The target is a Sel1 repeat family protein from Verrucomicrobiota.

Target sequence: MREKLKPVFDFANLAGLGPESRNSAMSVDAVTAAVESEPALIQSAALLWHDHLDESHNFSQDISSADGSFLHGIMHRREPDYSNAKYWFNRVGSHPSYPEILERVTPLVSGTSLENLAGTEWDAAAMVDAVSLAKVGSDEYALLQQAQRIEFEVLLERFGA

Starting minibinder: NLFPDDEVYDLLERSLDSDDPDLRSAARRFARARRAARSGSPEALALFERARRRFERDVLHYRAQQ

Backbone model:
């Protein structure tokens, strides 16, 4: 990751799976100032990582590519609007990042109640379902937060972060 | 607000079954938040204003695609 973006994407501070803002999240103004020179995909991802769902949505709804639909789907998964999230993940189709996401998530979920996420292909709709059932504070919730971090890490590498 | 109240509520009614999934969902969330705001609680009122803002933006986005 480029040095100027490392303060924005501190993946040790895991984002939640829902709409709540962390006390540790950067403000909209601070995120915007840090990423204003970056492509729209990186701006959308930064706002989303810092719990600014509406502001992230303003970017992703105007990006018609599979990459834009991916961020759009994550935003609705967090809102939560699970049926809409599935719609946007269906528009993603078979994403180039899915093999790496699957590879990195598989060892986290193998032998757990989330093992269905470790199939032959990354199943974004199954991820939405898992999030919809996970309770704050559960082992599943914590594993899914790490899976969501992996989605962001893989996408940001693809976006040239 | 992007629209006067009378206009936004007309747009809401016309958007509840929109073919655009973002607009349809935003409309349905706004309608629910509007009903919940009848309680007058500060939390319900804040959610209502957030839902209205999202709906209004999705109306503009939908129109730009037409």
């Amino acid at each position: 990751m480029r040095e100027k973006l490392k303060p924005v994407f501190d993946f040790a501070n895991l984002a939640g799976l829902g709409p709540e803002s962390r006390n540790s999240a950067m403000s909209v103004d601070a995120v915007t100032a840090a990423v204003e020179s970056e492509p729209a995909l990186i701006q959308s991802a930064a706002l989303l990582w810092h719990d600014h769902l509406d502001e992230s949505h303003n970017f992703s709804q105007d990006i018609s590519s599979a990459d834009g639909s991916f961020l759009h789907g994550i935003m609705h998964r967090r809102e939560p609007d699970y049926s809409n999230a599935k719609y946007w993940f269906n528009r993603v189709g078979s994403h180039p990042s899915y093999p790496e996401i699957l590879e990195r998530v598989t060892p986290l979920v193998s032998g757990t109640s989330l093992e269905n996420l470790a199939g032959t292909e990354w199943d974004a709709a199954a991820m939405v379902d898992a999030v919809s059932l996970a309770k704050v504070g559960s082992d599943e919730y914590a594993l899914l937060q790490q899976a969501q971090r992996i989605e962001f890490e893989v996408l940001l590498e693809r976006f040239g972060a | 607000n992007l629209f006067p109240d009378d206009e936004v509520y007309d747009l809401l009614e016309r958007s509840l079954d929109s073919d655009d999934p973002d607009l349809r969902s935003a409309a349905r969330r706004f309608a629910r938040a509007r009903r919940a705001a009848r309680s007058g609680s500060p939390e319900a009122l804040a959610l209502f204003e957030r839902a209205r803002r999202r709906f209004e933006r999705d109306v503009l986005h939908y129109r730009a695609q037409q």

All structures and binding effects here are computed rather than measured, and may be mistaken.

Round 1. If A27Q goes ahead, the incumbent, for now the starting design, is predicted to remain by far the better binder. Binder A27, in helix 2, has no lasting contact with the target, yet with glutamine the binder cannot be placed reliably. The contacts do not explain this; the larger side chain may disturb the binder's own packing.

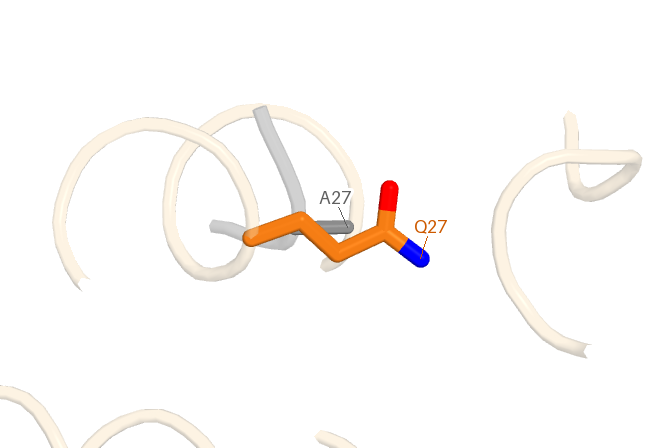
A27Q, with the old side chain gray and the new one orange; target residues, blue in close-ups, are too distant to be drawn here. Here and below, any dashes link polar atoms that lie close in one sampled model; only those that persist from model to model count as bonds in the text.

Round 2. Owing to H61R, the modelled complex weakens sharply. Binder H61, in helix 3, rests against target Q61 and hydrogen-bonds to its backbone and to target D62. Arginine might seem a natural partner for that aspartate, but no dependable binding mode emerges, suggesting that shape matters more here than positive charge.

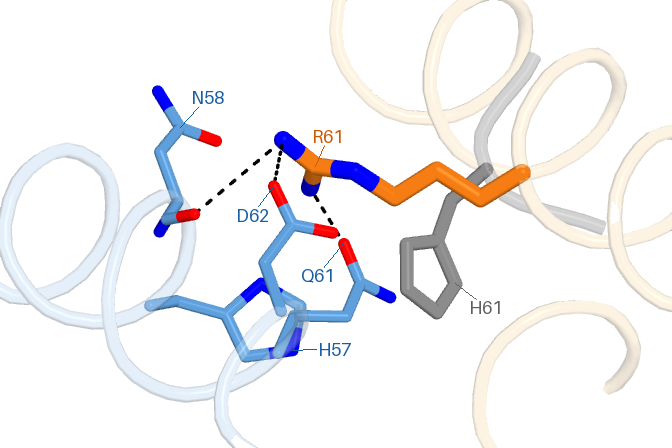
H61R with target H57, N58, Q61 and D62.

Round 3. D58F is evaluated for its effect on binding, and the prediction is strongly unfavorable. Binder D58, in helix 3, hydrogen-bonds to target Q61. A phenyl ring cannot make that bond and needs more room, either of which could explain why the variant's placement is uncertain.

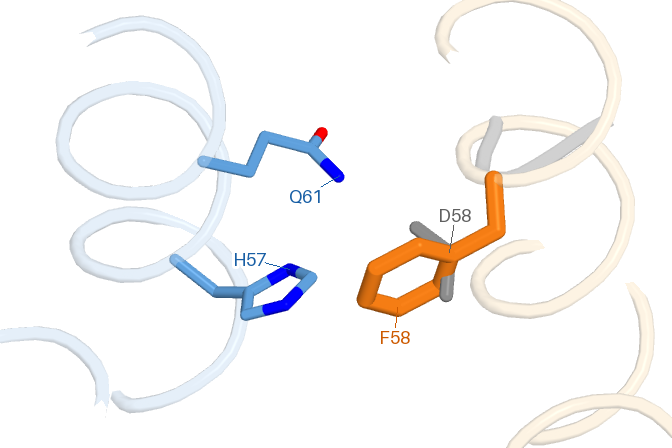
D58F laid onto the incumbent's pose, with target H57 and Q61.

Round 4. I'd call R29T a heavy loser for predicted binding. From helix 2, binder R29 lies along target E79, forms a salt bridge with it and hydrogen-bonds to the backbone of target P80. Short, uncharged threonine probably cannot hold this acidic loop, and no convincing complex is found.

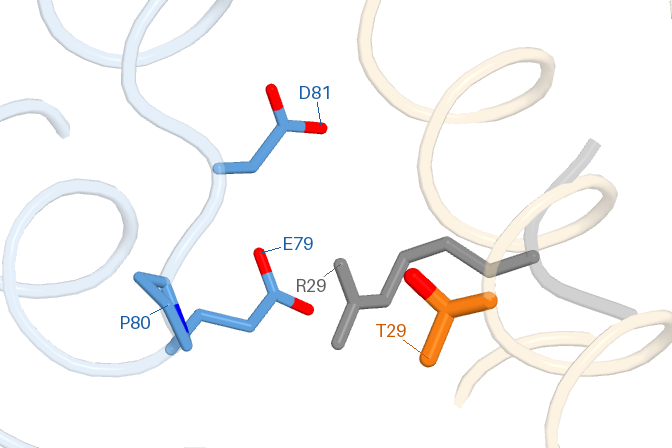
R29T beside target E79, P80 and D81.

Round 5. If S25R goes ahead, the incumbent is expected to bind far better than the variant. Binder S25, in helix 2, hydrogen-bonds to target D81 in the same loop. Arginine offers a complementary charge but leaves the docking unresolved, perhaps because it is too long for the gap serine occupies.

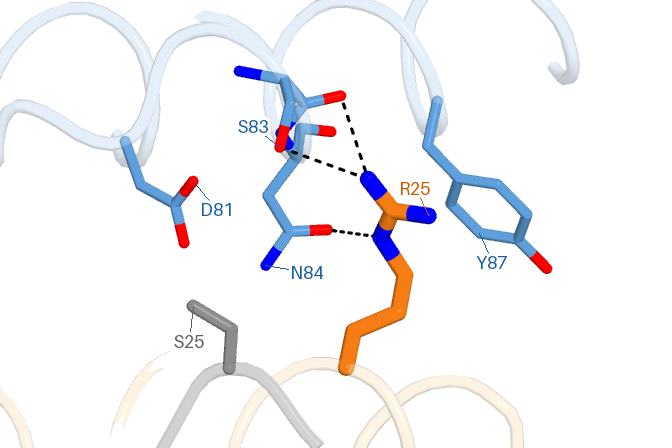
S25R with target D81, S83, N84 and Y87.

Round 6. Owing to H61Y, the modelled complex strengthens, and the edit is carried forward. Tyrosine keeps histidine's hydrogen bonds to the target's Q61 backbone and D62, and now lies against D62 as well as Q61. A larger ring with a polar tip seems to cover this patch more fully.

Elsewhere, binder S25 settles against target N84, binder R29 meets target D81, and binder R54 gains a hydrogen bond to target H57. The hydrogen bonds from binder R57 to target N58 and from binder D58 to target Q61 are lost.

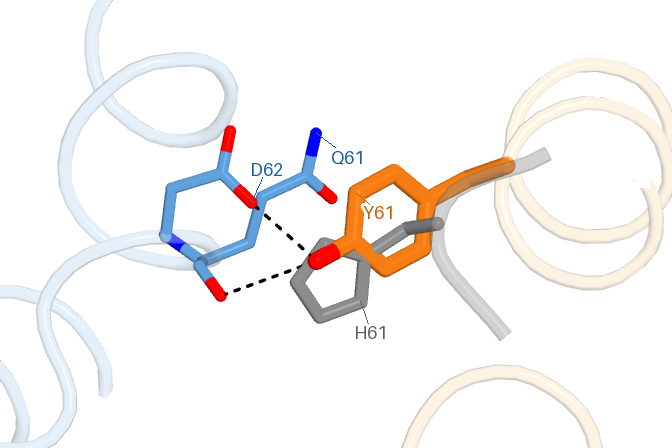
H61Y beside target Q61 and D62.

Round 7. R54M is evaluated against the new incumbent, and the computed call on binding is very unfavorable. Binder R54, in helix 3, forms salt bridges with target D54 and E79, and both leans on and hydrogen-bonds to target H57. Methionine keeps much of the length but no charge, the likely reason that no settled arrangement appears at this acidic site.

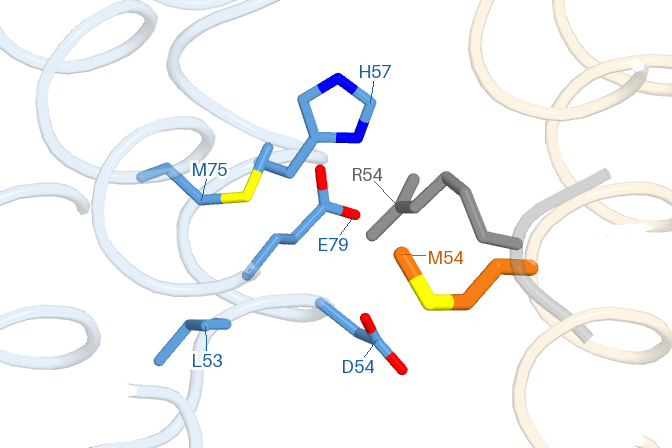
R54M among target L53, D54, H57, M75 and E79.

Round 8. I'd call R53Y a loser for predicted binding, by a wide margin. In the incumbent, binder R53 in helix 3 forms a salt bridge with target D54. Tyrosine merely rests against that aspartate, and the return of the hydrogen bond from binder R57 to target N58 does not compensate. Either the lost charge or the bulky ring could be responsible.

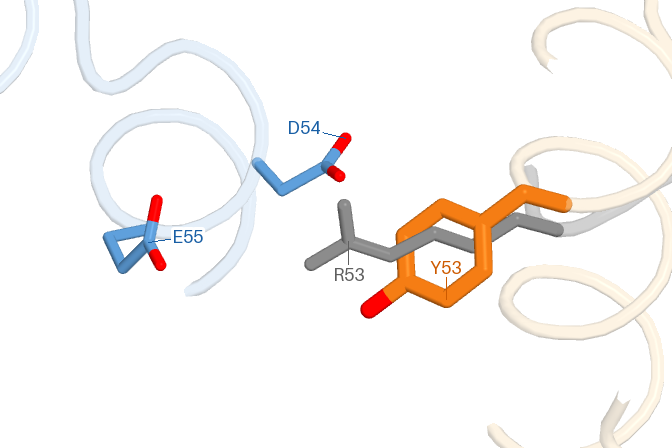
R53Y with target D54 and E55.

Round 9. If S25R goes ahead, this time alongside Y61, the incumbent is predicted to stay well in front as a binder. Binder S25 now touches target N84 while still bonding to target D81. Arginine again yields no trustworthy complex, supporting the idea that space here is tight.

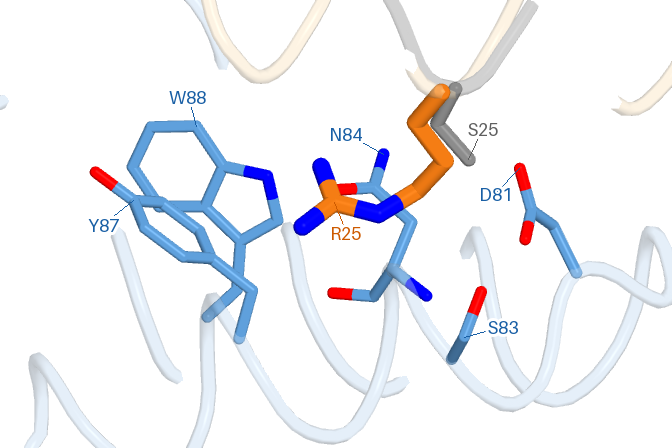
S25R overlaid on the incumbent's pose, with target D81, S83, N84, Y87 and W88.

Round 10. Owing to R54Q, the complex is predicted to weaken greatly. Glutamine can hydrogen-bond, but it cannot replace the salt bridges from binder R54 to target D54 and E79, and the binder's position becomes uncertain. Taken with methionine, this suggests that neither a greasy chain nor a neutral polar one substitutes for arginine's charge and reach.

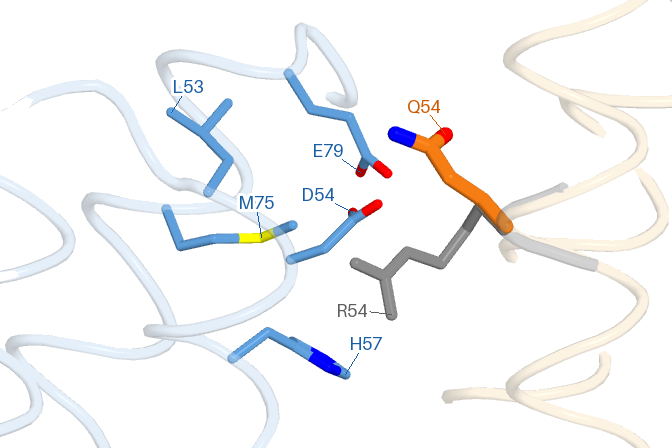
R54Q laid onto the incumbent's pose, with target L53, D54, H57, M75 and E79.

Round 11. R57L is evaluated for its effect on binding, and the prediction is strongly favorable, so it joins H61Y in the incumbent. Binder R57, in helix 3, lies against target D54 without forming a salt bridge, and leucine keeps that contact with a shorter, less flexible side chain.

Nearby, binder R54 trades its salt bridge with target E79 for simple packing and loses its hydrogen bond to target H57, while binder Y61 releases the backbone of target Q61. These changes do not account for so large a gain. Leucine may steady the helix or ease repulsion among the binder's R50, R53, R54 and R57.

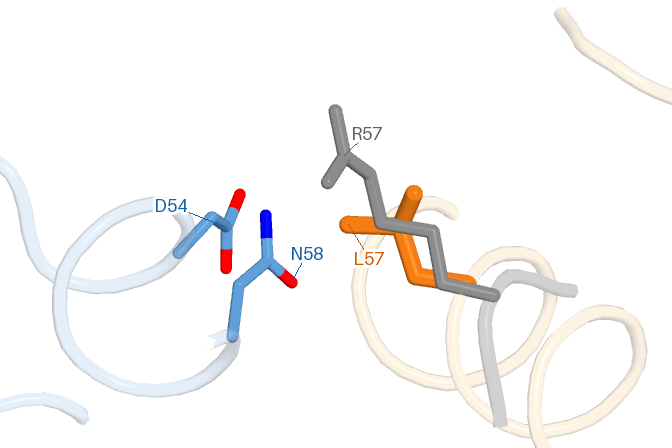
R57L beside target D54 and N58.

Round 12. I'd call D58Q a big loser for modelled binding. Binder D58 now only grazes target H57 and Q61, whereas glutamine makes a hydrogen bond to that Q61. The contacts therefore fail to explain the drop. Since phenylalanine also fares poorly, aspartate's small size or its negative charge near the binder's arginines may be what matters.

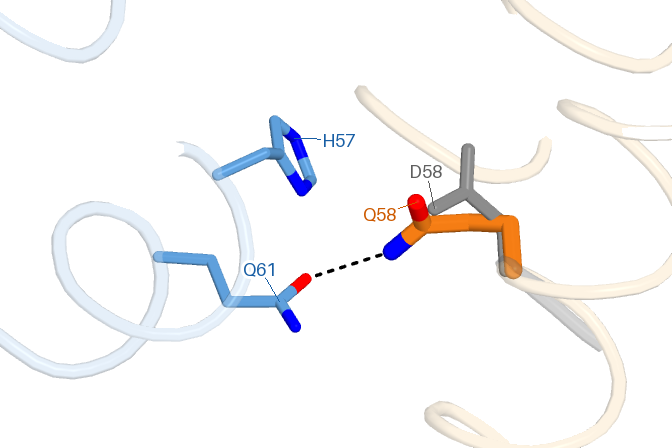
D58Q with target H57 and Q61.

Round 13. If R50P goes ahead, the incumbent is expected to be much the better binder. Binder R50, paired with target D54 in the starting design, now sits against P19 in a target loop. Proline removes that reach and, lacking a backbone NH, may distort helix 3. The variant has no clear docked position.

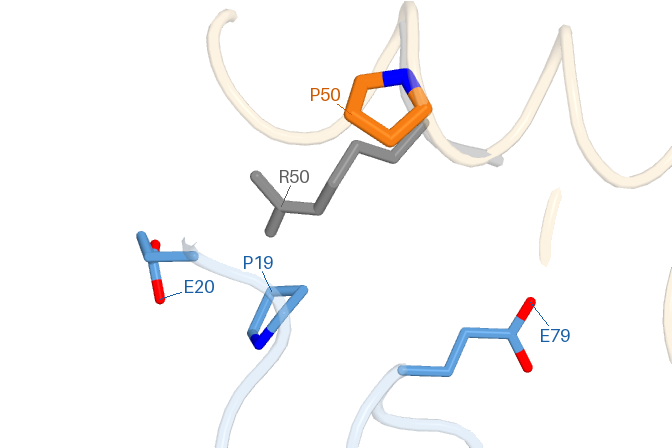
R50P overlaid on the incumbent's pose, with target P19, E20 and E79.

Round 14. With P4S, the modelled complex holds about as well as before, and the incumbent keeps P4. This position lies in a binder loop, where neither proline nor serine stays in touch with the target, which fits the lack of effect.

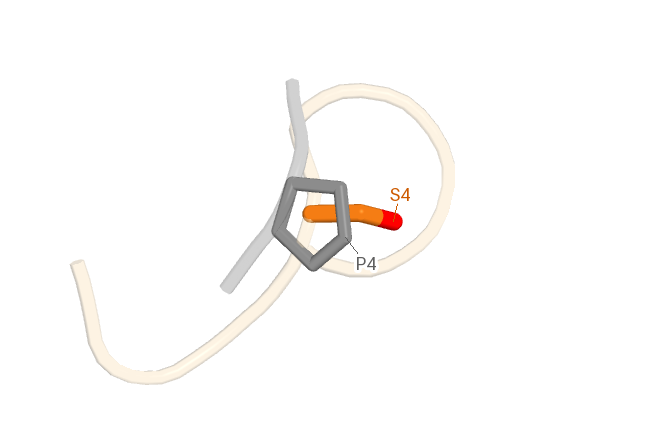
P4S, with no target residue near enough to draw.

Round 15. S25T is evaluated for its effect on binding, and the computed call is severely unfavorable. Threonine retains a hydroxyl like the one binder S25 offers target D81, yet the binder no longer finds a reliable fit. With target N84 so close, even an added methyl group may be too much, in line with the arginine results.

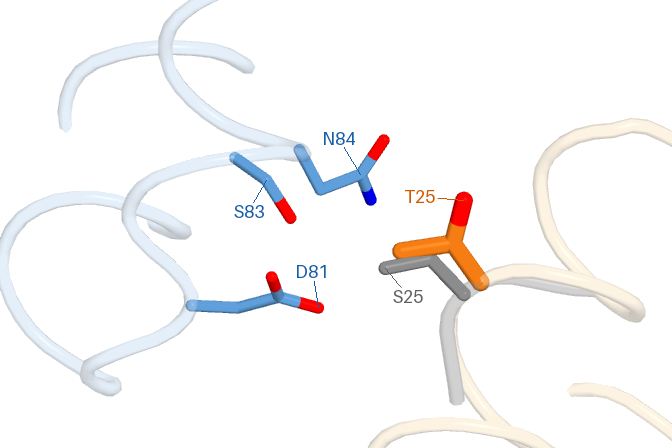
S25T laid onto the incumbent's pose, with target D81, S83 and N84.

Round 16. I'd call R34L neutral for predicted binding, and it is not adopted. Binder position 34 is in helix 2, but neither arginine nor leucine engages the target consistently, so this charge appears dispensable.

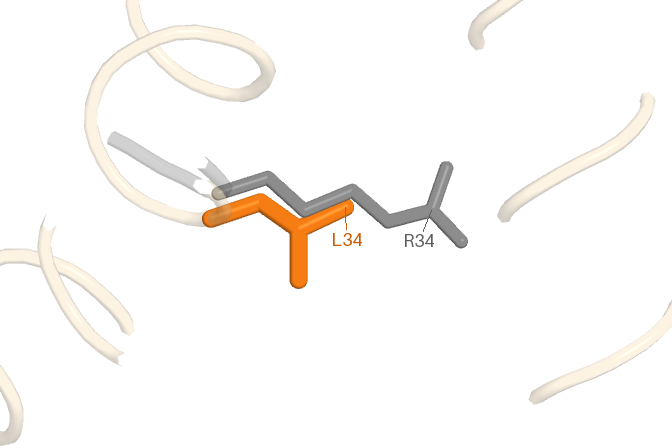
R34L, with no target residue within drawing range.

Round 17. If R53H goes ahead, the incumbent is predicted to be roughly matched as a binder, so R53 stays. Histidine gives up the salt bridge to target D54 and only brushes that residue. The bridge thus looks optional, and tyrosine's earlier cost may reflect its bulk, although that edit was made without L57 present.

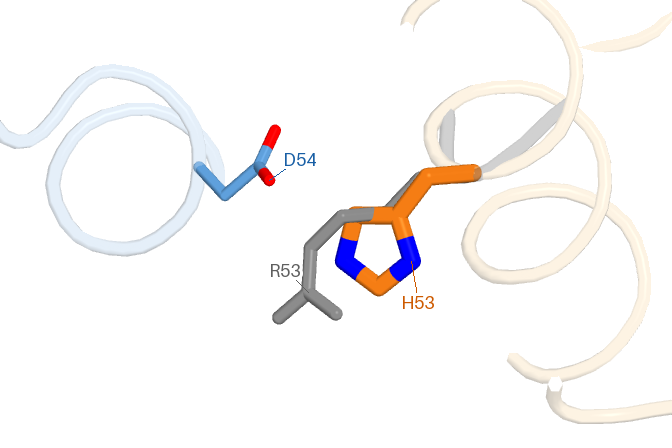
R53H beside target D54.

Round 18. Owing to R50W, the modelled complex weakens drastically, and the incumbent stands. Tryptophan could in principle stack on target P19, which binder R50 touches, but no credible binding geometry results. As proline also does badly, a flexible, positive side chain may suit this spot near the target's acidic E20 and E79.

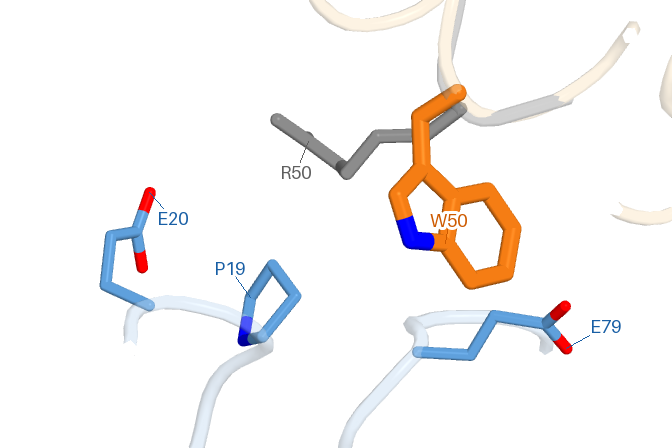
R50W overlaid on the incumbent's pose, with target P19, E20 and E79.

The best design overall is H61Y/R57L, which has a confidently modelled interface and is predicted to bind far better than the start.

Final sequence: NLFPDDEVYDLLERSLDSDDPDLRSAARRFARARRAARSGSPEALALFERARRRFELDVLYYRAQQ

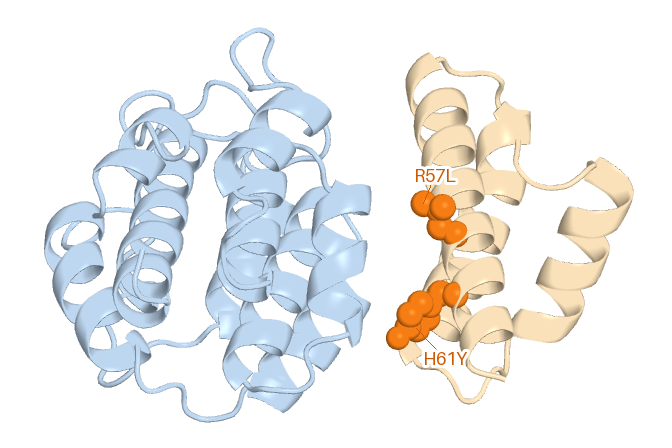
The whole final complex, with the target pale blue, the binder pale orange and the H61Y/R57L side chains as orange spheres.

The predictions favor a binder that meets this polar, acidic surface with helices 2 and 3. On helix 2, binder P21 rests on target Y87, and binder D22 lies against target W88 while hydrogen-bonding to target H57, H72, H76, N84 and W88. Neither position is edited, so their importance is inferred from contacts alone. Binder position 25 favors a small serine beside target D81 and N84, and position 29 an arginine spanning the target's E79 to D81 loop.

On helix 3, the predictions favor arginine at 54 for target D54, H57 and E79, and arginine at 50 against target P19. They prefer leucine at binder position 57, against target D54, and tyrosine at 61, over target Q61 and D62. Binder D58 and, on helix 2, A27 are best kept despite little or no contact, whereas P4S, R34L and R53H are tolerated.

The edits to avoid are those that enlarge binder positions 25, 27 or 58, neutralize R29 or R54, put proline or tryptophan at 50, or put tyrosine at 53. An acidic target does not reward positive charge everywhere: at 25, 57 and 61, predicted binding is better with a suitably shaped neutral side chain than with arginine.